# Nanobody candidates against a HEPN domain-containing protein

## The two sequences

The target is a HEPN domain-containing protein, and the binder is a nanobody of 112 residues. All structures and outcomes described here were computed, and none was measured in an experiment.

Target: MNQDKIIKDLVCKWIKKAKNDLLSAERELSFEDPITDVVCFHCQQSAEKYLKAFLVHHQVYFPMTHRILELLELCATIDLSFREELEDADILTDYAVELRYPDIWLETGIEESKEALEIAKKVKEFVLKKLGVESDKNTKQNQT

Starting nanobody: EVQLVESGGGLVQAGGSLRLSCVASGITRTNHLKAWYRQPPGNERDWVATIGRRGTKYADSVKGRFTVSRDNAKNTLYLQMNSLEPEDTATYYCWDYYYDIWGQGTLVTVSS

Both chains are numbered sequentially from their first residue, so nanobody positions do not follow an antibody numbering scheme.

## The site

The modelled site combines helical residues with loops. Its helices offer acidic groups (D90, D94, E111, E112, E115) beside the nonpolar I91 and V97. Its loops supply R67, Y101, D103 and the stretch I104, W105, L106, E107. R100, on a helix near Y101, adds another positive charge.

In the starting model, the nanobody's CDR1 met target D90 and D94, and its CDR2 arginines R53 and R54 faced the acidic helix. The CDR3 residues W95, Y97, Y98 and D100 covered the region from target R67 to I104.

## K57S

K57, in the binder's CDR2, packed against target W105. The first candidate replaced this long, charged side chain with a short, polar one.

If K57S were made, binding of this nanobody to the target would probably be improved. The substitution was carried forward.

S57 still touched W105 and also formed a side-chain hydrogen bond to its backbone. Binder W47 gained contacts with I104 and W105, and W95 gained one with V97. A small polar side chain probably suited this exposed stretch of backbone better than lysine.

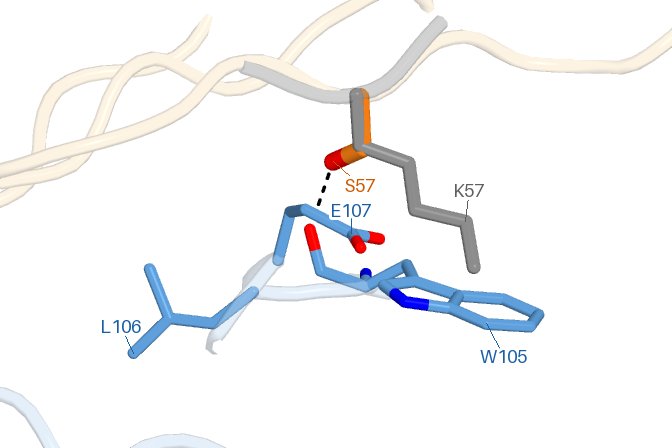
Close-up of K57S, with the old side chain in gray, the new one in orange and target residues W105, L106 and E107 in blue. These views use one predicted model apiece and draw its polar contacts as dashes; a bond that most other predictions lack is treated as absent in the text.

## L33F and Y97L

This candidate changed two loops of the binder. L33, in CDR1, packed on target D94, V97 and L106, and its backbone hydrogen-bonded to D94. Y97, in CDR3, packed on T93, D94, V97 and Y101, with a side-chain hydrogen bond to the backbone of V97.

In our computational screen, L33F with Y97L was predicted to weaken binding, so the best design so far stood.

F33 kept the backbone bond but lost V97. L97 kept only D94 and V97. Leucine cannot replace tyrosine's side-chain hydrogen bond, a likely part of the cost, though the pair was not separated.

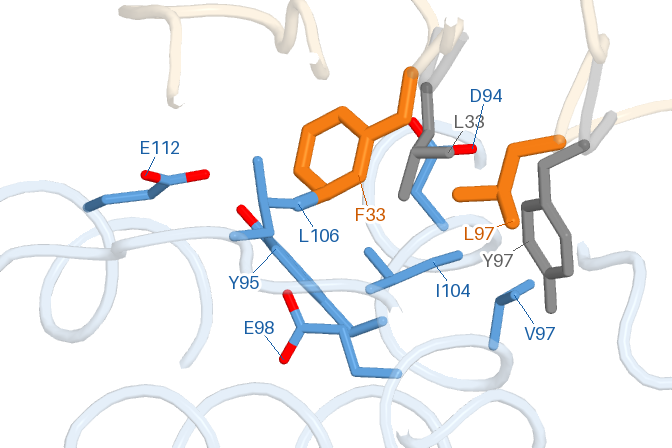
Close-up of L33F and Y97L near target residues D94, V97, I104 and L106.

## Y98H

Y98, in the binder's CDR3, packed on target R67, D90 and T93 and hydrogen-bonded to D90. Histidine is also aromatic, but smaller.

What Y98H did to binding, by prediction, was weaken it greatly. It was not kept.

H98 packed on L69 instead, with its backbone bonded to R67. The D90 hydrogen bond was gone, and binder H32 lost its packing on D94. Losing the polar contact with D90 probably mattered, since an aromatic ring alone did not preserve the prediction.

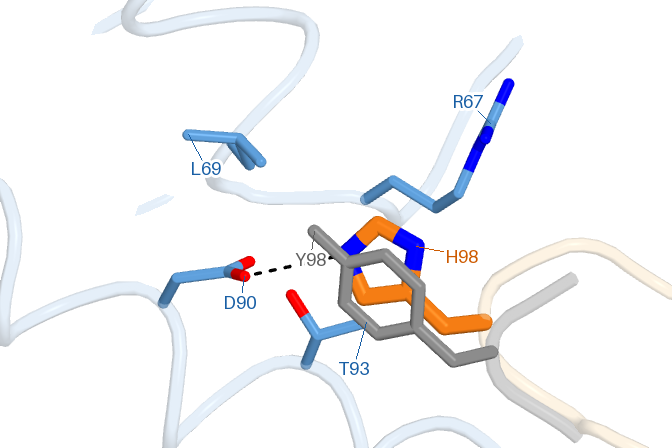
Close-up of Y98H near target residues R67, L69, D90 and T93.

## G55A and S57V

Both positions lie in the binder's CDR2. G55 made only marginal contact with target E107, while S57 held its hydrogen bond to the backbone of W105 and packed on that residue.

If G55A and S57V were made together, binding would probably be compromised. Neither was carried forward.

A55 packed on E107, and V57 packed on both W105 and E107. The added packing came without the hydrogen bond, which valine's nonpolar side chain cannot make. That is a plausible reason for the decline, but the two substitutions were not tested apart.

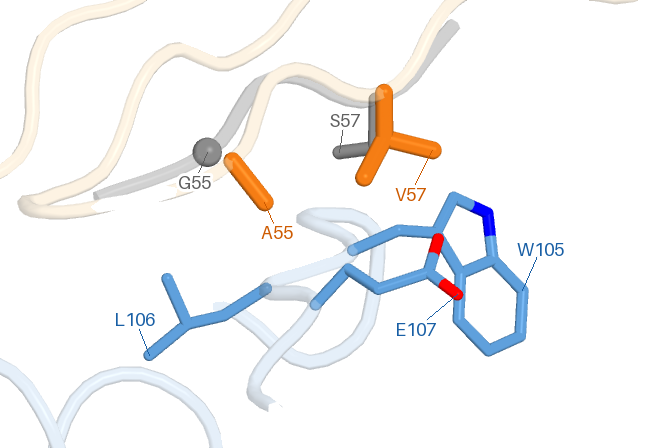
Close-up of G55A and S57V near target residues W105, L106 and E107.

## R29P and G55N

R29, in the binder's CDR1, formed a salt bridge with target E87. G55, in CDR2, still made only slight contact with E107. This candidate removed a charge at one position and added a polar side chain at the other.

In our computational screen, R29P with G55N was predicted to strengthen binding, and both substitutions joined the best design so far.

P29 made no steady contact with the target. N55 packed on E107 and hydrogen-bonded to its backbone and to E112. Binder Y37 lost its packing on I104. The new polar contacts of N55 offer the likelier explanation, but the effect of R29P alone remains unknown.

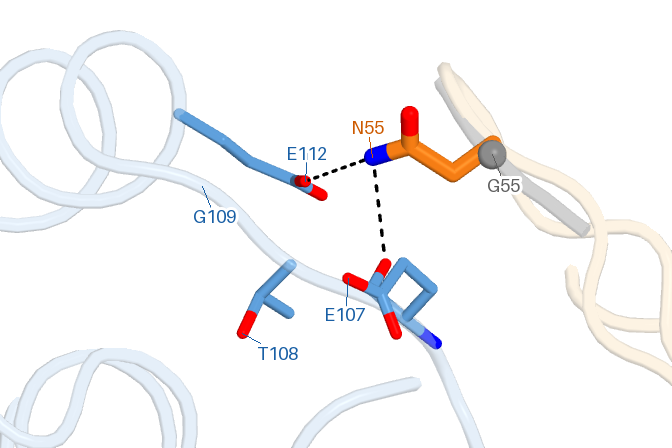
Close-up of G55N near target residues E107, T108, G109 and E112.

## G52H

G52, in the binder's CDR2, lay close to target L106 with little real contact. Histidine put a bulky, polar ring there.

What G52H did to binding, by prediction, was weaken it, and glycine was retained.

H52 did gain contacts: a hydrogen bond to D94 and packing on D94, Y95 and L106. Binder R53 also reached Y95 and E112. In exchange, R54 lost its packing on E112 and its salt bridge with E115, and Y97 lost T93. The added bulk probably disturbed neighbors that were already well placed.

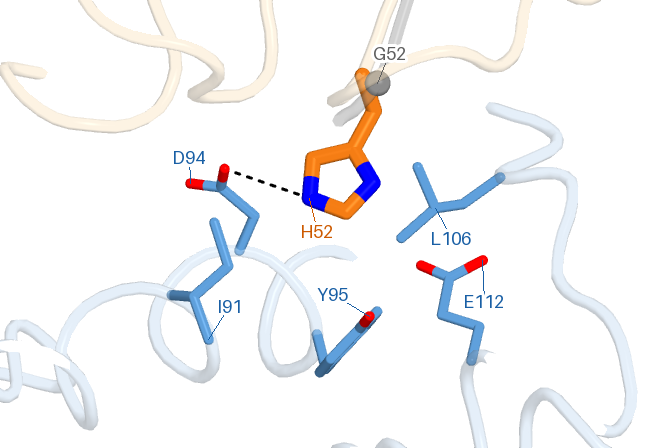
Close-up of G52H near target residues I91, D94, Y95, L106 and E112.

## R53W and Y97F

R53, in the binder's CDR2, packed on target I91 and formed a salt bridge with E115. Y97, in CDR3, packed on T93, D94, V97 and Y101 and hydrogen-bonded to the backbone of V97.

If R53W and Y97F were made together, binding would probably be compromised. The best design so far was unchanged.

W53 packed on I91, E112 and E115 but could not form a salt bridge. F97 kept all of tyrosine's packing and lost its hydrogen bond. Both losses of polar contact may have contributed, and this candidate cannot apportion them.

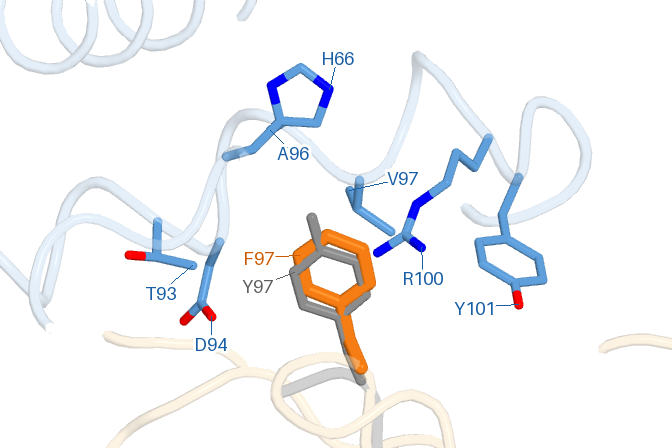
Close-up of Y97F near target residues T93, D94, A96, V97, R100 and Y101.

## A35G and T50S

A35, in the binder's CDR1, was only marginally in contact with target I104. T50, in CDR2, packed on I104 and L106 and hydrogen-bonded to the backbone of W105. Both side chains became smaller.

In our computational screen, A35G with T50S was predicted to leave binding about unchanged, and the pair was not adopted.

G35 made no steady contact, and S50 kept only faint ones with I104 and W105. Binder L33 also lost L106. Meanwhile, Y37 regained I104 and S57 bonded to the backbone of E107. These gains may have offset the losses.

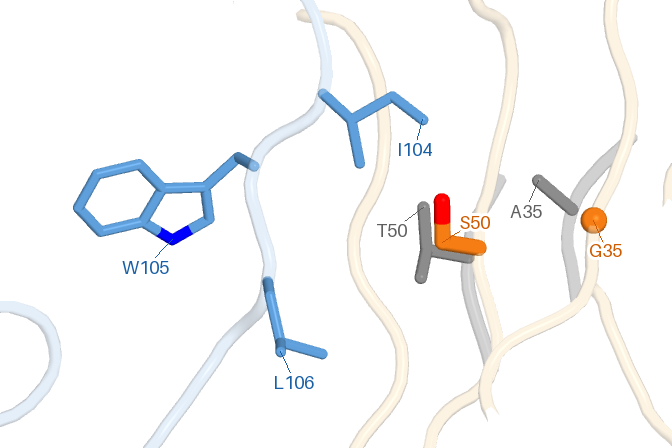
Close-up of A35G and T50S near target residues I104, W105 and L106.

## A35V and Y97S

This candidate enlarged A35, which still sat at the margin of target I104, and shortened Y97, with its packing on T93, D94, V97 and Y101 and its bond to the backbone of V97.

What A35V and Y97S did to binding, by prediction, was weaken it greatly. Neither was kept.

V35 packed on I104, but S97 retained only a hydrogen bond to D94. Binder T50 lost I104, S57 lost its bond to W105, and Y98 lost its bond to D90. Serine is too small to replace tyrosine's broad packing, a likely contributor, though V35 may also have played a part.

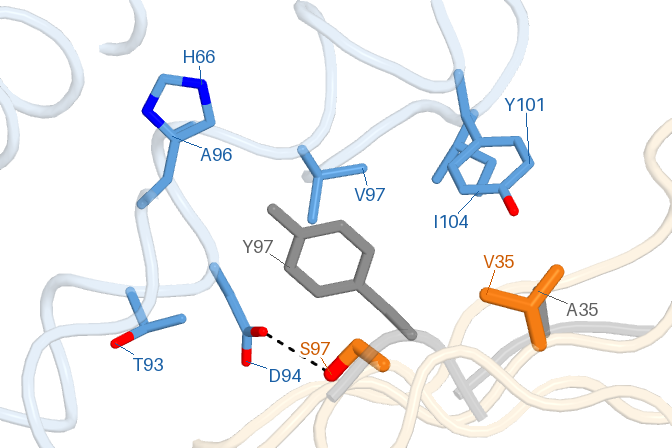
Close-up of A35V and Y97S near target residues T93, D94, V97, Y101 and I104.

## Y98D and Y99Q

These neighbors lie in the binder's CDR3. Y98 packed on target R67, D90 and T93 and hydrogen-bonded to D90, while Y99 made only slight contact with R67.

If Y98D and Y99Q were made together, binding would probably be badly compromised. Both tyrosines stayed.

D98 formed a salt bridge with R67 but lost its contacts with D90 and T93. Q99 touched R67 as lightly as before. Binder T50 also lost its bond to W105. A negative charge close to D90 was probably unfavorable, even with R67 nearby.

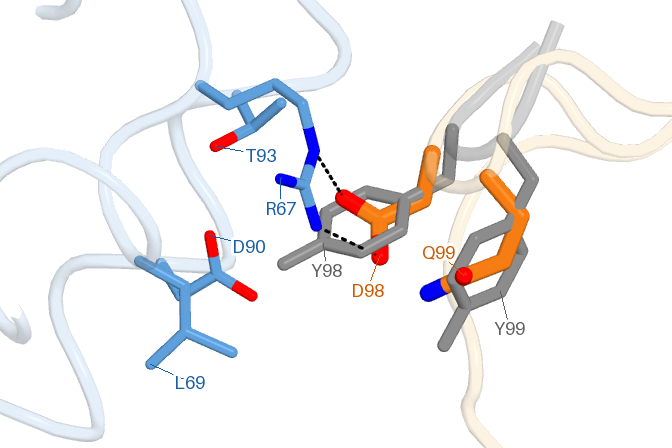
Close-up of Y98D and Y99Q near target residues R67, L69, D90 and T93.

## S57Y

S57, in the binder's CDR2, still packed on target W105 and hydrogen-bonded to its backbone. Tyrosine kept a hydroxyl group but added a large ring.

In our computational screen, S57Y was predicted to weaken binding greatly, so serine remained.

Y57 packed on L106 and E107 and lost W105. Binder T50 lost its own bond to the W105 backbone, and N55 lost its packing on E107 and its bond to that residue's backbone. The ring was probably too large for this crowded part of CDR2.

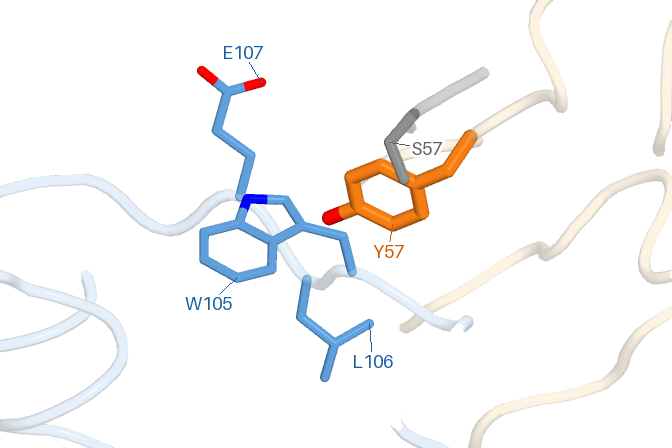
Close-up of S57Y near target residues W105, L106 and E107.

## R54K

R54, in the binder's CDR2, packed on target E112 and formed a salt bridge with E115. Lysine preserved the positive charge in a different shape.

What R54K did to binding, by prediction, was leave it about as it was. Arginine was retained in the best design so far.

K54 kept the salt bridge with E115 and lost the packing on E112. The preserved charge probably accounts for the small effect.

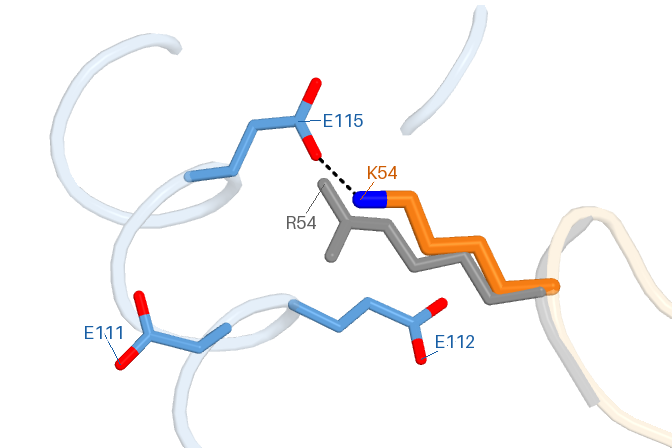
Close-up of R54K near target residues E111, E112 and E115.

## Y98L

Y98, in the binder's CDR3, was replaced on its own with a nonpolar, non-aromatic residue. The tyrosine packed on target R67, D90 and T93 and hydrogen-bonded to D90.

If Y98L were made, binding would probably be compromised. It was not carried forward.

L98 packed on R67, and its backbone bonded to the same residue, but contact with D90 and T93 disappeared. Leucine's side chain cannot form the hydrogen bond to D90, which is a likely reason for the decline.

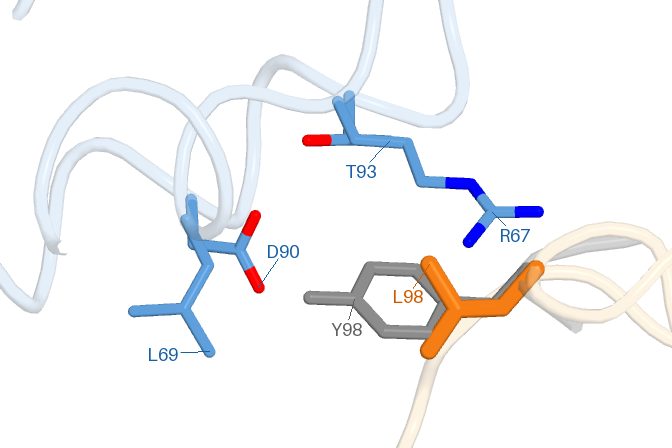
Close-up of Y98L near target residues R67, L69, D90 and T93.

## W95L

W95, in the binder's CDR3, packed on target V97, Y101 and I104. Leucine is nonpolar too, but smaller and not aromatic.

In our computational screen, W95L was predicted to strengthen binding by a large margin, and it became part of the best design so far.

L95 itself touched only Y101. Around it, binder Y37 packed on I104, W47 on D103 and W102 on Y101. The smaller side chain may have let these neighbors settle closer to the target, although the contacts alone do not fully explain so large a gain.

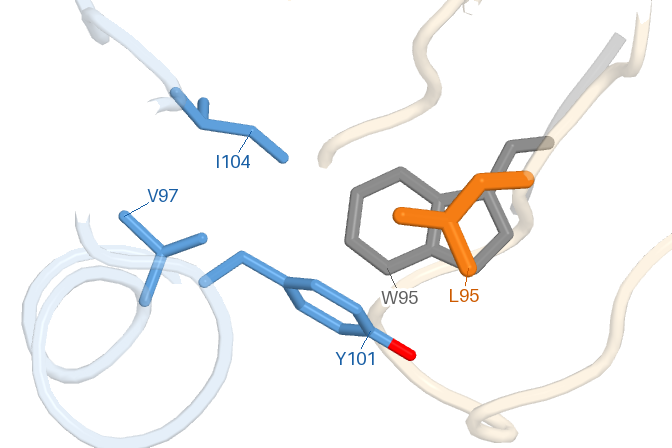
Close-up of W95L near target residues V97, Y101 and I104.

## L95Y

The same CDR3 position was then changed from leucine, which packed on target Y101, to tyrosine, restoring an aromatic ring and adding a hydroxyl group.

What L95Y did to binding, by prediction, was weaken it greatly. Leucine stayed.

Y95 hydrogen-bonded to Y101, and binder Y97 gained packing on I104. However, L33 lost I104, and Y37 lost both its hydrogen bond to D103 and its packing there. The larger ring probably displaced these neighbors.

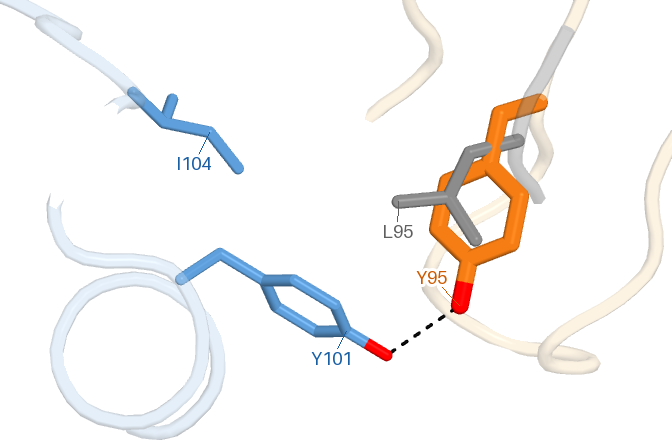
Close-up of L95Y near target residues Y101 and I104.

## Y97H

In the best design so far, CDR3 residue Y97 packed on target T93, D94, V97, R100 and Y101, with its side chain hydrogen-bonded to the backbone of A96. Here it was changed alone.

If Y97H were made, binding would probably be compromised. Tyrosine was kept.

H97 packed on D94, V97 and Y101 but lost T93, R100 and the bond to A96. Binder D100 gained packing on R100. Histidine's smaller side chain probably could not cover the same surface.

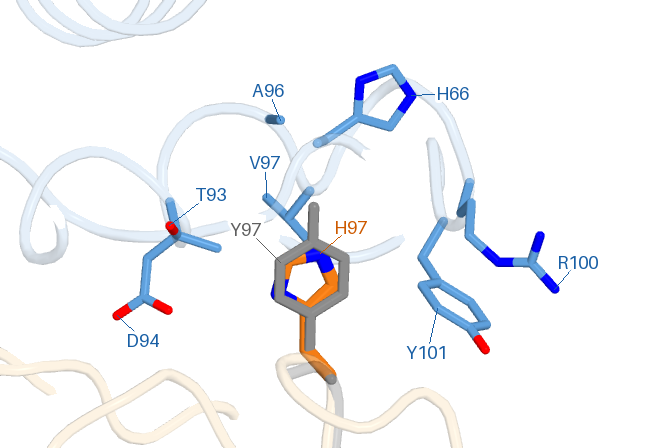
Close-up of Y97H near target residues T93, D94, A96, V97, R100 and Y101.

## T50M and D100I

T50, in the binder's CDR2, packed on target I104 and L106 and hydrogen-bonded to the backbone of W105. D100, in CDR3, formed a salt bridge with R100 and a hydrogen bond to Y101. Both polar residues became nonpolar.

In our computational screen, T50M with D100I was predicted to weaken binding greatly, and neither was adopted.

M50 kept its packing but lost the bond to W105. I100 packed on R100 without the salt bridge or the bond to Y101. Binder Y97 also lost T93. The missing polar contacts probably contributed, but their separate costs are unknown.

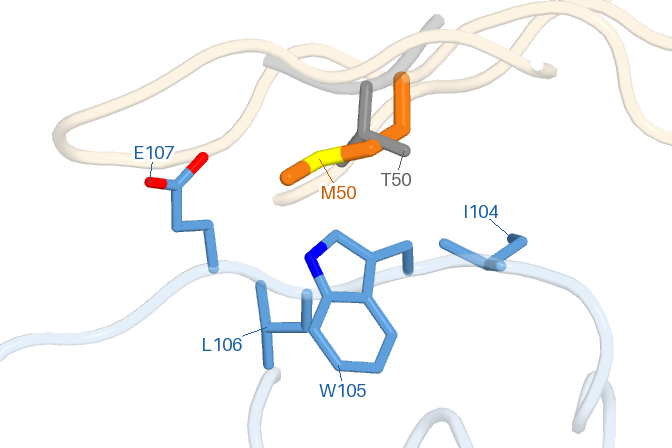
Close-up of T50M near target residues I104, W105, L106 and E107.

## The best design overall

The best design carried R29P, G55N, K57S and W95L, and was predicted to bind far better than the starting nanobody.

Final nanobody: EVQLVESGGGLVQAGGSLRLSCVASGITPTNHLKAWYRQPPGNERDWVATIGRRNTSYADSVKGRFTVSRDNAKNTLYLQMNSLEPEDTATYYCLDYYYDIWGQGTLVTVSS

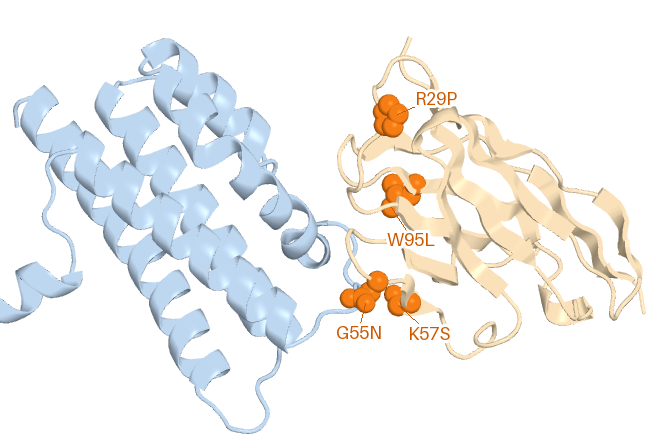
The whole final complex, with the target in pale blue, the binder in pale orange and the side chains that differ from the start shown as orange spheres.

## What this target wants from a binder

The predictions favor a CDR3 with tyrosine at 97 and 98. Every replacement tried at 97 was predicted to weaken binding, although only histidine was tested alone. At 98, histidine and leucine each did so alone, and every replacement there lost the hydrogen bond to target D90. Position 95 favored leucine over both tryptophan and tyrosine, so large aromatic side chains are best avoided there.

In CDR2, the predictions favor serine at 57, where it can bond to the backbone of target W105. Lysine and tyrosine fared worse, as did valine alongside G55A. Position 54 needs a positive charge facing E115, and arginine or lysine should serve. Glycine is preferred to histidine at 52.

Other lessons are less certain. Asparagine at 55 makes sensible polar contacts with E107 and E112, but it arrived with R29P. Threonine at 50 and aspartate at 100 look worth keeping for their polar contacts, though they were replaced together by nonpolar residues, and T50S with A35G made little difference. R53 and L33 were changed only alongside Y97, so their own importance remains open.

Overall, the predictions favor compact polar side chains along the W105 to E107 loop, positive charge toward E115, and tyrosines across the D90 to Y101 surface. They disfavor added bulk in CDR2 and the loss of polar contacts that are already in place.